Q: The target is a TF-B3 domain-containing protein from Rubroshorea leprosula, possibly just one domain of it, and the binder is a nanobody, numbered sequentially along its chain.

Target: MAAIFEHRKIESNDLGNDELKFPVDAILTNLSPEDHSNLSSGKSPELVVKDDQGGTHRLTIKNQSGKICFTYGWKKFINEKAIKKNDEISLYREDNHFDPGAQCTYRIEVKKAKRDR

Starting design: DVQLVESGGGLVQPGGSLRLSCAASGDTSRIFLMGWYRQAPGKQRELVATINNGGKINYADSVKGRFTISRDNAKNTVYLQMNSLRPEDTAVYYCNALSRRSEYGVKFYWGQGTLVTVSS

Co-folded model of the target and the binder:
Amino acid sequence: MAAIFEHRKIESNDLGNDELKFPVDAILTNLSPEDHSNLSSGKSPELVVKDDQGGTHRLTIKNQSGKICFTYGWKKFINEKAIKKNDEISLYREDNHFDPGAQCTYRIEVKKAKRDR
Amino acid sequence: DVQLVESGGGLVQPGGSLRLSCAASGDTSRIFLMGWYRQAPGKQRELVATINNGGKINYADSVKGRFTISRDNAKNTVYLQMNSLRPEDTAVYYCNALSRRSEYGVKFYWGQGTLVTVSS
């Protein structure tokens, strides 16, 4: 399992916008070959992302004029996880070595900031 | 801007080898990832291999163990050594470079492509 990014702190803009931007080196170096291919050809692949609680989330990744973002599904994910400012997310690529032709999946971890409200 | 020039394509028999080269010129200082894609007739363009400035390499499963990507940082050149070639490797091979525009911004650059034909 390869980290794409770890401990990305959620800022106000991430909550107010329908998108999450990525540092381009990390995301474009670490996407699965299939997702990288689709993104580079102008498509917006849907990543299958698992959380730590057995949930599966579908998050679209898009190249918006040179910015790589989660777009569709991001707002739903924020609401489902009650994500707030200063929470952290980490994204991982799961390499499936049991079946080399199998679609790669991703894992997302959410760390809530220490706050009880 | 960045210009990419591929070379090394050609006709080869199954089981043969070819070495592709891609030279980057122009504003190359912000390139962080280079690689190879291929497109067979009637198919979508697909990633073959990438290499970053730190030497981290990714391969498509279909070419692992047969293809080797490498680079010469001093020349801003990447290579694709293709061994044990099969008819299904027949495609136009495109060099690609990703240049950082900002922390969150990228520009994709593509070469014109070089044809590889694997046929008896």
């Amino acid at each position: 399992m390869a980290a794409i990014f770890e401990h990305r702190k959620i800022e106000s803009n991430d909550l107010g916008n329908d998108e999450l931007k990525f540092p381009v080196d990390a995301i474009l170096t670490n996407l699965s070959p299939e997702d990288h291919s689709n993104l580079s050809s102008g498509k917006s692949p849907e990543l299958v992302v698992k959380d730590d609680q057995g949930g599966t989330h579908r998050l679209t990744i898009k190249n918006q004029s040179g910015k790589i973002c989660f777009t569709y599904g991001w707002k739903k994910f924020i609401n489902e996880k009650a994500i707030k400012k200063n929470d952290e997310i980490s994204l991982y690529r799961e390499d499936n070595h049991f079946d080399p032709g199998a679609q790669c999946t991703y894992r997302i971890e959410v760390k809530k900031a220490k706050r009880d409200r | 801007d960045v210009q990419l020039v591929e070379s090394g394509g050609g006709l080869v028999q199954p089981g043969g080898s070819l070495r592709l080269s891609c030279a980057a010129s122009g504003d190359t200082s912000r390139i962080f990832l280079m690689g190879w894609y291929r497109q067979a007739p009637g198919k979508q363009r697909e990633l073959v291999a990438t290499i970053n400035n730190g030497g981290k390499i990714n391969y498509a499963d279909s070419v692992k163990g047969r293809f080797t990507i490498s680079r010469d940082n001093a020349k801003n050149t990447v290579y694709l050594q293709m061994n044990s070639l099969r008819p299904e490797d027949t495609a136009v091979y495109y060099c690609n470079a990703l240049s950082r525009r900002s922390e969150y911004g990228v520009k994709f650059y593509w070469g014109q492509g070089t044809l590889v034909t694997v046929s008896s």

How does the starting design sit?

A: Every structure and outcome here is computed, and none is measured. The binder's CDR3 runs along the target's Lys21 to Leu28 and reaches the loop at Gly66. In CDR1, binder Phe32 and Leu33 cover target residues from Val24 to Thr29, while CDR2 hydrogen bonds to the target's Thr29 and Asn30. The framework meets the target helix bearing Pro33, His36, Ser37 and Ser40.

Q: What happens with I57T in CDR2 and E103Y in CDR3?

A: Predicted affinity increases, and this design becomes the incumbent. Binder position 57 makes no lasting contact either way. Tyr103, like the glutamate, rests against target Pro23 and forms a backbone hydrogen bond with Val24, while binder Leu47 gains packing against target Ser37. An aromatic ring may suit proline better, but neither edit is isolated.

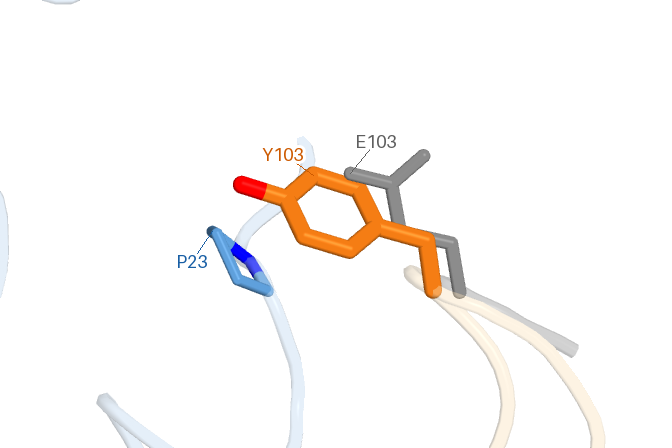
E103Y beside target Pro23, with the old side chain gray, the new one orange and the target blue. Each close-up shows one of several predicted models, with close polar atoms joined by dashes; the text counts only contacts that most of the models share.

Q: What about Y59N in CDR2 with Y103R?

A: The design ranks far lower. The incumbent's Tyr59 only grazes target Pro33, and its Tyr103 lies against Pro23. The variant has no reliable placement on the target, so its contacts cannot tell us which edit is responsible.

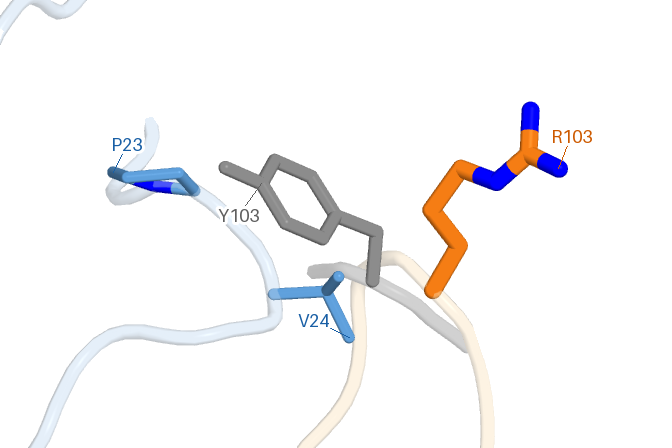
Y103R with target Pro23 and Val24.

Q: And Y104L, in CDR3?

A: It is predicted to diminish binding sharply, leaving no dependable pose. Binder Tyr104 lies across the target's Lys21, Phe22 and Pro23. Leucine is hydrophobic too, so the loss suggests that this loop needs more, perhaps a broad, flat ring.

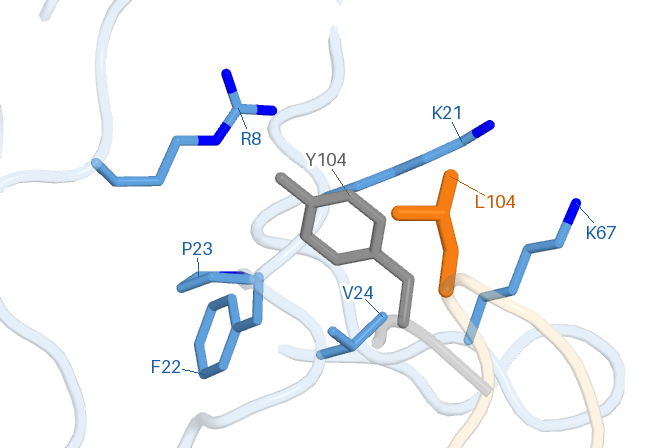
Y104L among target Lys21, Phe22, Pro23 and their neighbors.

Q: How does F32Y in CDR1 fare with L98Y in CDR3?

A: It is a much poorer predicted binder, with an uncertain pose. Binder Phe32 sits against target Val24, Asp25 and Leu28, and binder Leu98 also meets Leu28. Both edits add bulk and a hydroxyl near that hydrophobic patch, so either might crowd it.

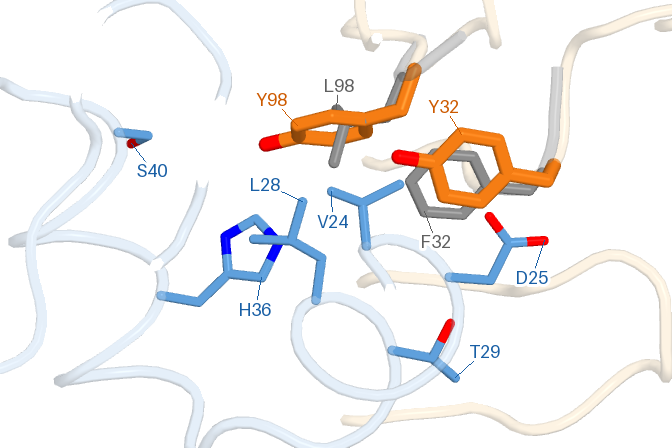
F32Y and L98Y laid onto the earlier design's pose, near target Val24, Asp25, Leu28 and Thr29.

Q: What comes of T50P in CDR2 and R100I in CDR3?

A: Predicted affinity decreases steeply, and no convincing complex emerges. Binder Thr50 only brushes target His36, whereas Arg100 forms a salt bridge with target Asp25. Isoleucine cannot make that pairing, though proline could also distort the binder's backbone.

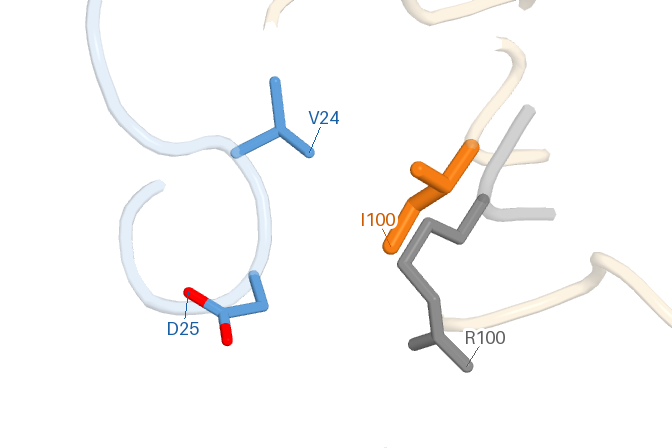
R100I near target Val24 and Asp25.

Q: What does R100S do by itself?

A: It underperforms badly in silico, with no trustworthy pose. Serine is short and neutral, so it can replace neither the binder arginine's packing against target Asp25 nor its salt bridge. Since this edit stands alone, it suggests that Arg100 anchors the interface.

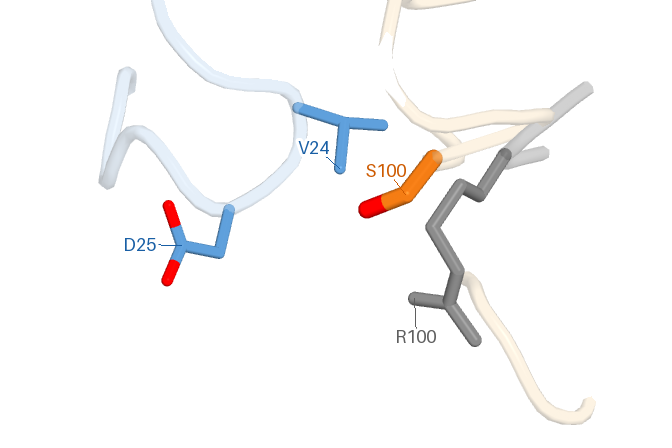
R100S near target Val24 and Asp25.

Q: How about N58M, in CDR2?

A: Predicted binding is about unchanged, and the incumbent stays. Binder Asn58 hydrogen bonds to the backbone of target Leu31 and touches Pro33. Methionine keeps only the Pro33 contact, while binder Arg45 gains a backbone hydrogen bond to target Ser41. The asparagine's bond appears replaceable.

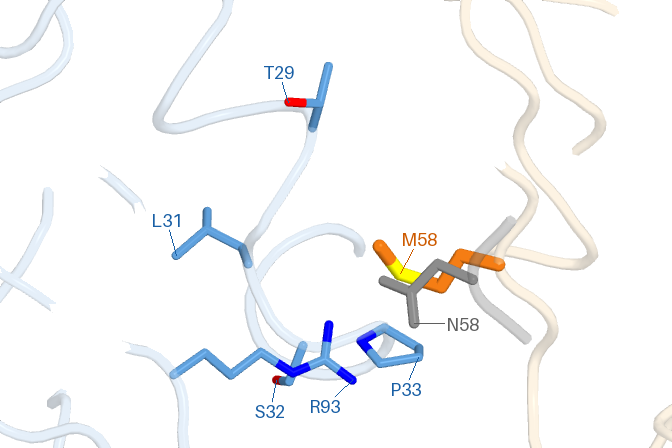
N58M beside target Leu31, Pro33 and Arg93.

Q: What follows from L33Q, in CDR1?

A: The design ranks much lower and cannot be placed with confidence. Binder Leu33 nestles against target Thr29. Glutamine puts a polar amide where the leucine offers a nonpolar surface, which probably suits this spot poorly.

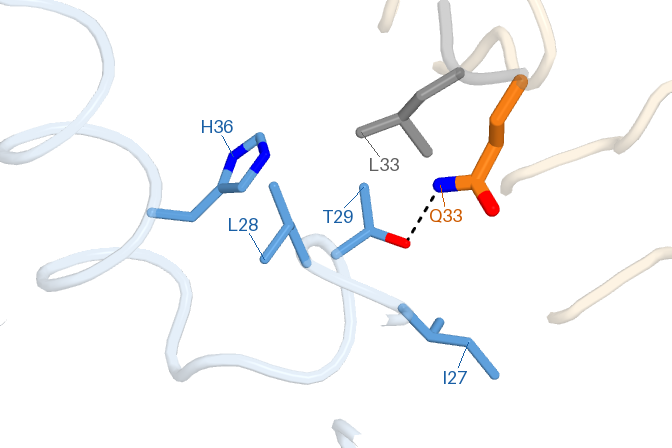
L33Q near target Leu28, Thr29 and His36.

Q: And L33I together with Y104R?

A: These are predicted to diminish binding greatly, and the pose becomes unreliable. Isoleucine moves the branch point of the binder side chain facing target Thr29, and arginine removes the ring lying over target Lys21 to Pro23. Losing Tyr104 could suffice, so isoleucine's own effect is unknown.

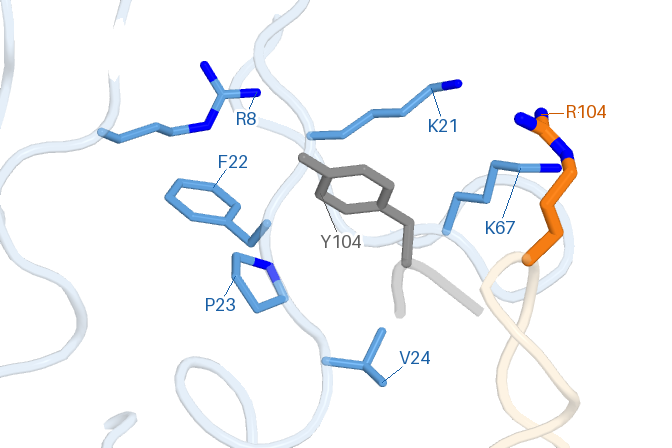
Y104R laid onto the earlier design's pose, near target Lys21, Phe22 and Pro23.

Q: What do Y59D and L98D do?

A: They make a poorer predicted binder, though it still has a defined pose. Binder position 59 loses its faint touch on target Pro33, and Asp98 trades packing against target Leu28 for a hydrogen bond to His36. Binder Tyr37 shifts its packing from target Ser40 to Ser37. A charge beside Leu28 may be costly, but the edits are not separated.

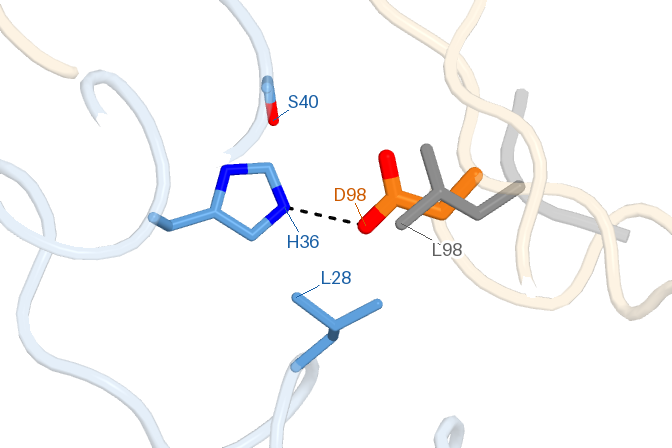
L98D with target Leu28, His36 and Ser40.

Q: How does the CDR3 pair S102G and G105I fare?

A: It ranks far below the incumbent, with no settled pose. Binder Ser102 and Gly105 lightly brush target Val24, and Gly105 also skims Gly66. Such slight contacts do not explain the drop. Added flexibility at 102 or a branched side chain at 105 might alter the loop's shape.

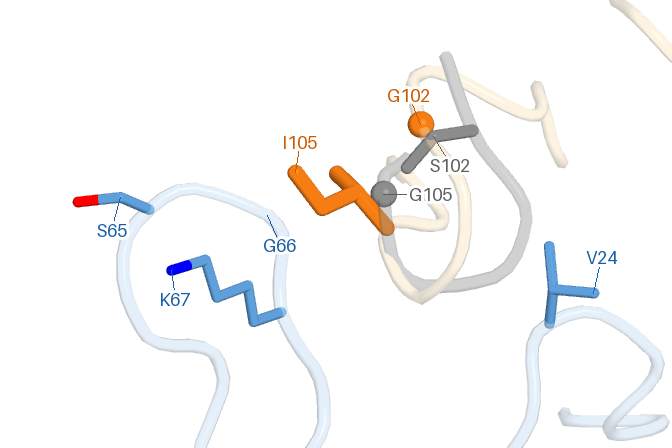
G105I and S102G near target Val24, Ser65, Gly66 and Lys67.

Q: What about Y104Q?

A: Predicted affinity decreases drastically, and the binder's placement is uncertain. Glutamine can hydrogen bond, but it lacks the flat face that Tyr104 presents to target Lys21, Phe22 and Pro23. With leucine also falling short, the ring itself seems to matter.

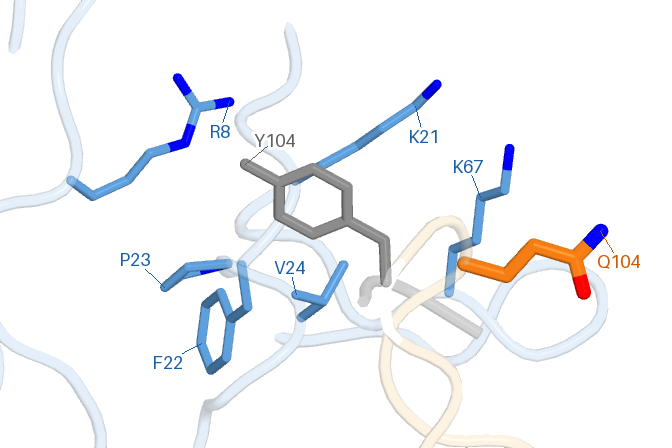
Y104Q among target Lys21, Phe22, Pro23 and their neighbors.

Q: And G105E?

A: It is predicted to boost binding, and this design becomes the incumbent. Where binder Gly105 only skims target Val24 and Gly66, glutamate makes real contact with Gly66. No salt bridge appears, so the gain may come from a long, unbranched side chain lying along that target loop.

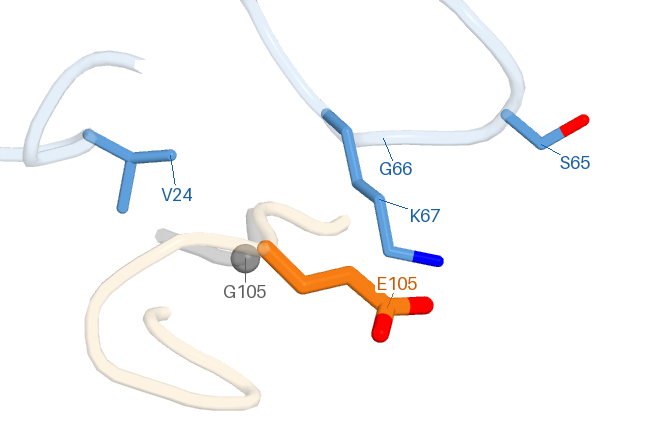
G105E near target Ser65, Gly66 and Lys67.

Q: What happens with L98A?

A: The design ranks about level with the incumbent and is not carried forward. Alanine hardly reaches target Leu28, which binder Leu98 contacts fully, but binder Leu33 now meets Leu28. That may compensate for the smaller side chain.

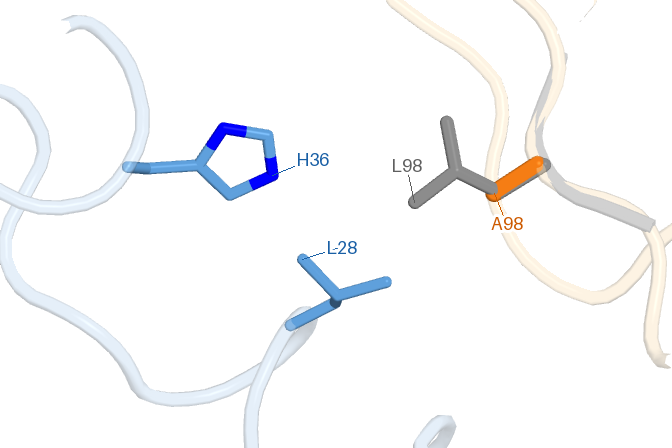
L98A with target Leu28 and His36.

Q: What about L33G with Y104L?

A: This is a far poorer predicted binder, lacking a credible pose. Glycine removes the binder side chain facing target Thr29, and leucine replaces the ring over target Lys21 to Pro23. Y104L is already damaging alone, so little can be concluded about the glycine.

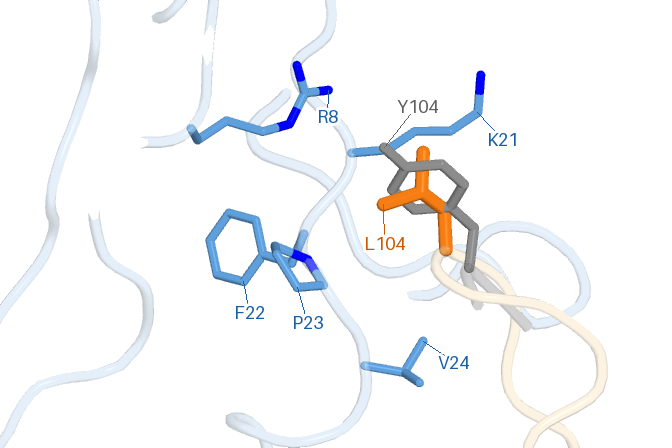
Y104L beside target Lys21, Phe22 and Pro23.

Q: How do Y103L and E105K compare?

A: They perform about equally with the incumbent in silico, so it stays. Binder Leu103 keeps the contact with target Pro23 and the backbone bond to Val24. Lys105 keeps the Gly66 contact and adds a hydrogen bond to the backbone of target Ser65. Unless the effects cancel, neither the ring at 103 nor the negative charge at 105 is essential.

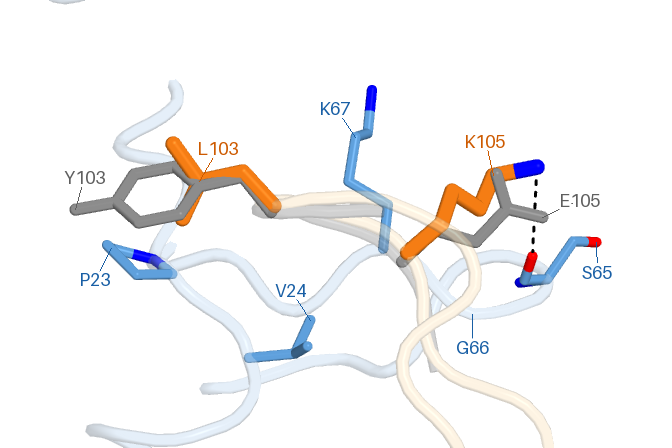
E105K and Y103L with target Pro23, Val24, Ser65 and Gly66.

Q: What comes of N58D with F108Y, in CDR3?

A: The pair outperforms the incumbent in silico and replaces it. Binder Asp58 stays against target Pro33, drops the bond to Leu31 and turns the incumbent's hydrogen bond with target Arg93 into a salt bridge. Binder Tyr108 keeps the contact with target Ser40, loses Leu28 and hydrogen bonds to His36, which binder Tyr37 stops doing. Either the charge pairing or the new hydroxyl could account for the gain.

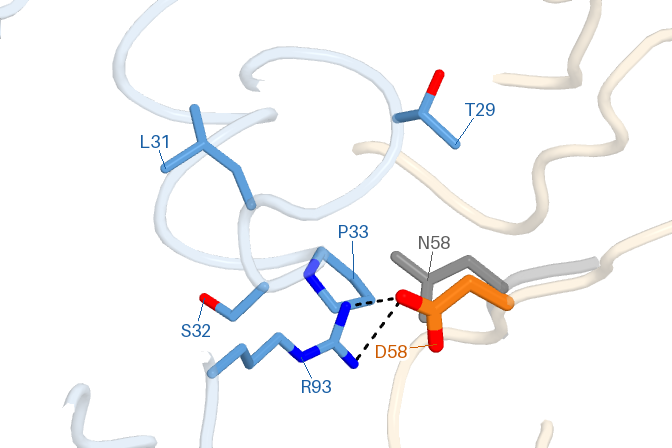
N58D near target Leu31, Pro33 and Arg93.

Q: And R100A with Y103E?

A: Predicted affinity decreases greatly, and no firm pose remains. Alanine cannot form binder Arg100's salt bridge with target Asp25. Glutamate at 103 meets target Pro23 and Val24 in the starting design, so the missing arginine is the likelier cause.

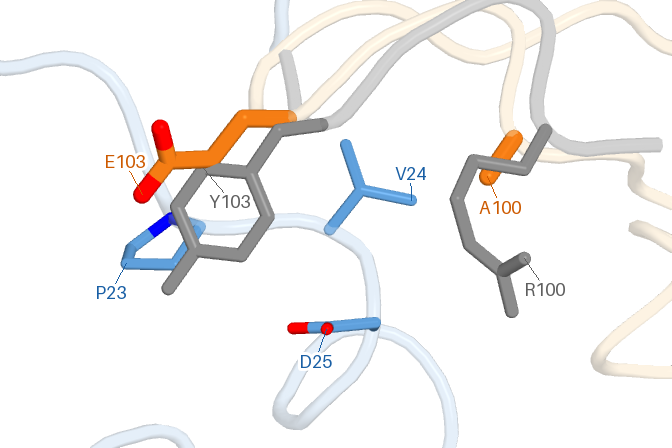
Y103E and R100A with target Pro23, Val24 and Asp25.

Q: Which design is best overall?

A: The one carrying I57T, N58D, E103Y, G105E and F108Y. It ranks far higher than the start, and its predicted interface is confident.

Final design: DVQLVESGGGLVQPGGSLRLSCAASGDTSRIFLMGWYRQAPGKQRELVATINNGGKTDYADSVKGRFTISRDNAKNTVYLQMNSLRPEDTAVYYCNALSRRSYYEVKYYWGQGTLVTVSS

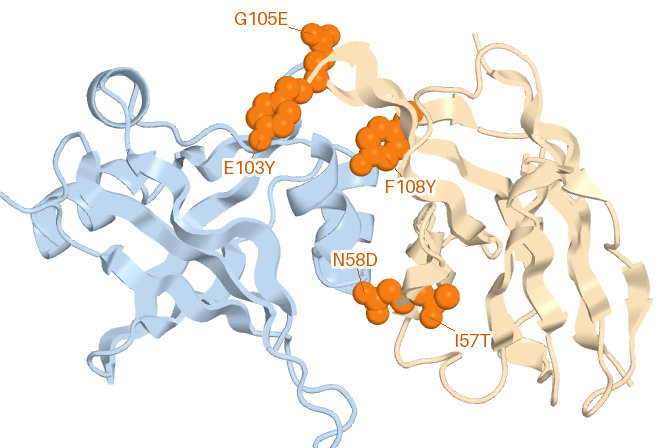
The final complex, with the target pale blue, the binder pale orange and the side chains that differ from the start as orange spheres.

Q: What does this target want from a binder?

A: The predictions favor keeping binder Arg100 against target Asp25, Tyr104 over target Lys21 to Pro23, and Leu33 against target Thr29. Single edits at each of these positions cause large predicted losses. Binder Phe32 and Val106 cover target Val24 and Leu28, and positions 103 and 106 make backbone bonds to target Val24 and Gly66. Binder Tyr37, Gln44, Arg45 and Leu47 hold the target from Pro33 to Lys43, although these positions and Val106 are never varied.

Around that core, the predictions favor a long side chain at binder position 105, either glutamate or lysine, and tyrosine or leucine at 103. They also favor Asp58 facing target Arg93 together with Tyr108 facing target His36. Position 98 accepts leucine or alanine.

They argue against removing the arginine at 100, losing the ring at 104 or putting glutamine at 33. Tyrosine at 32, tyrosine or aspartate at 98, arginine at 103 and isoleucine at 105 also warrant caution, though each appears only alongside another edit.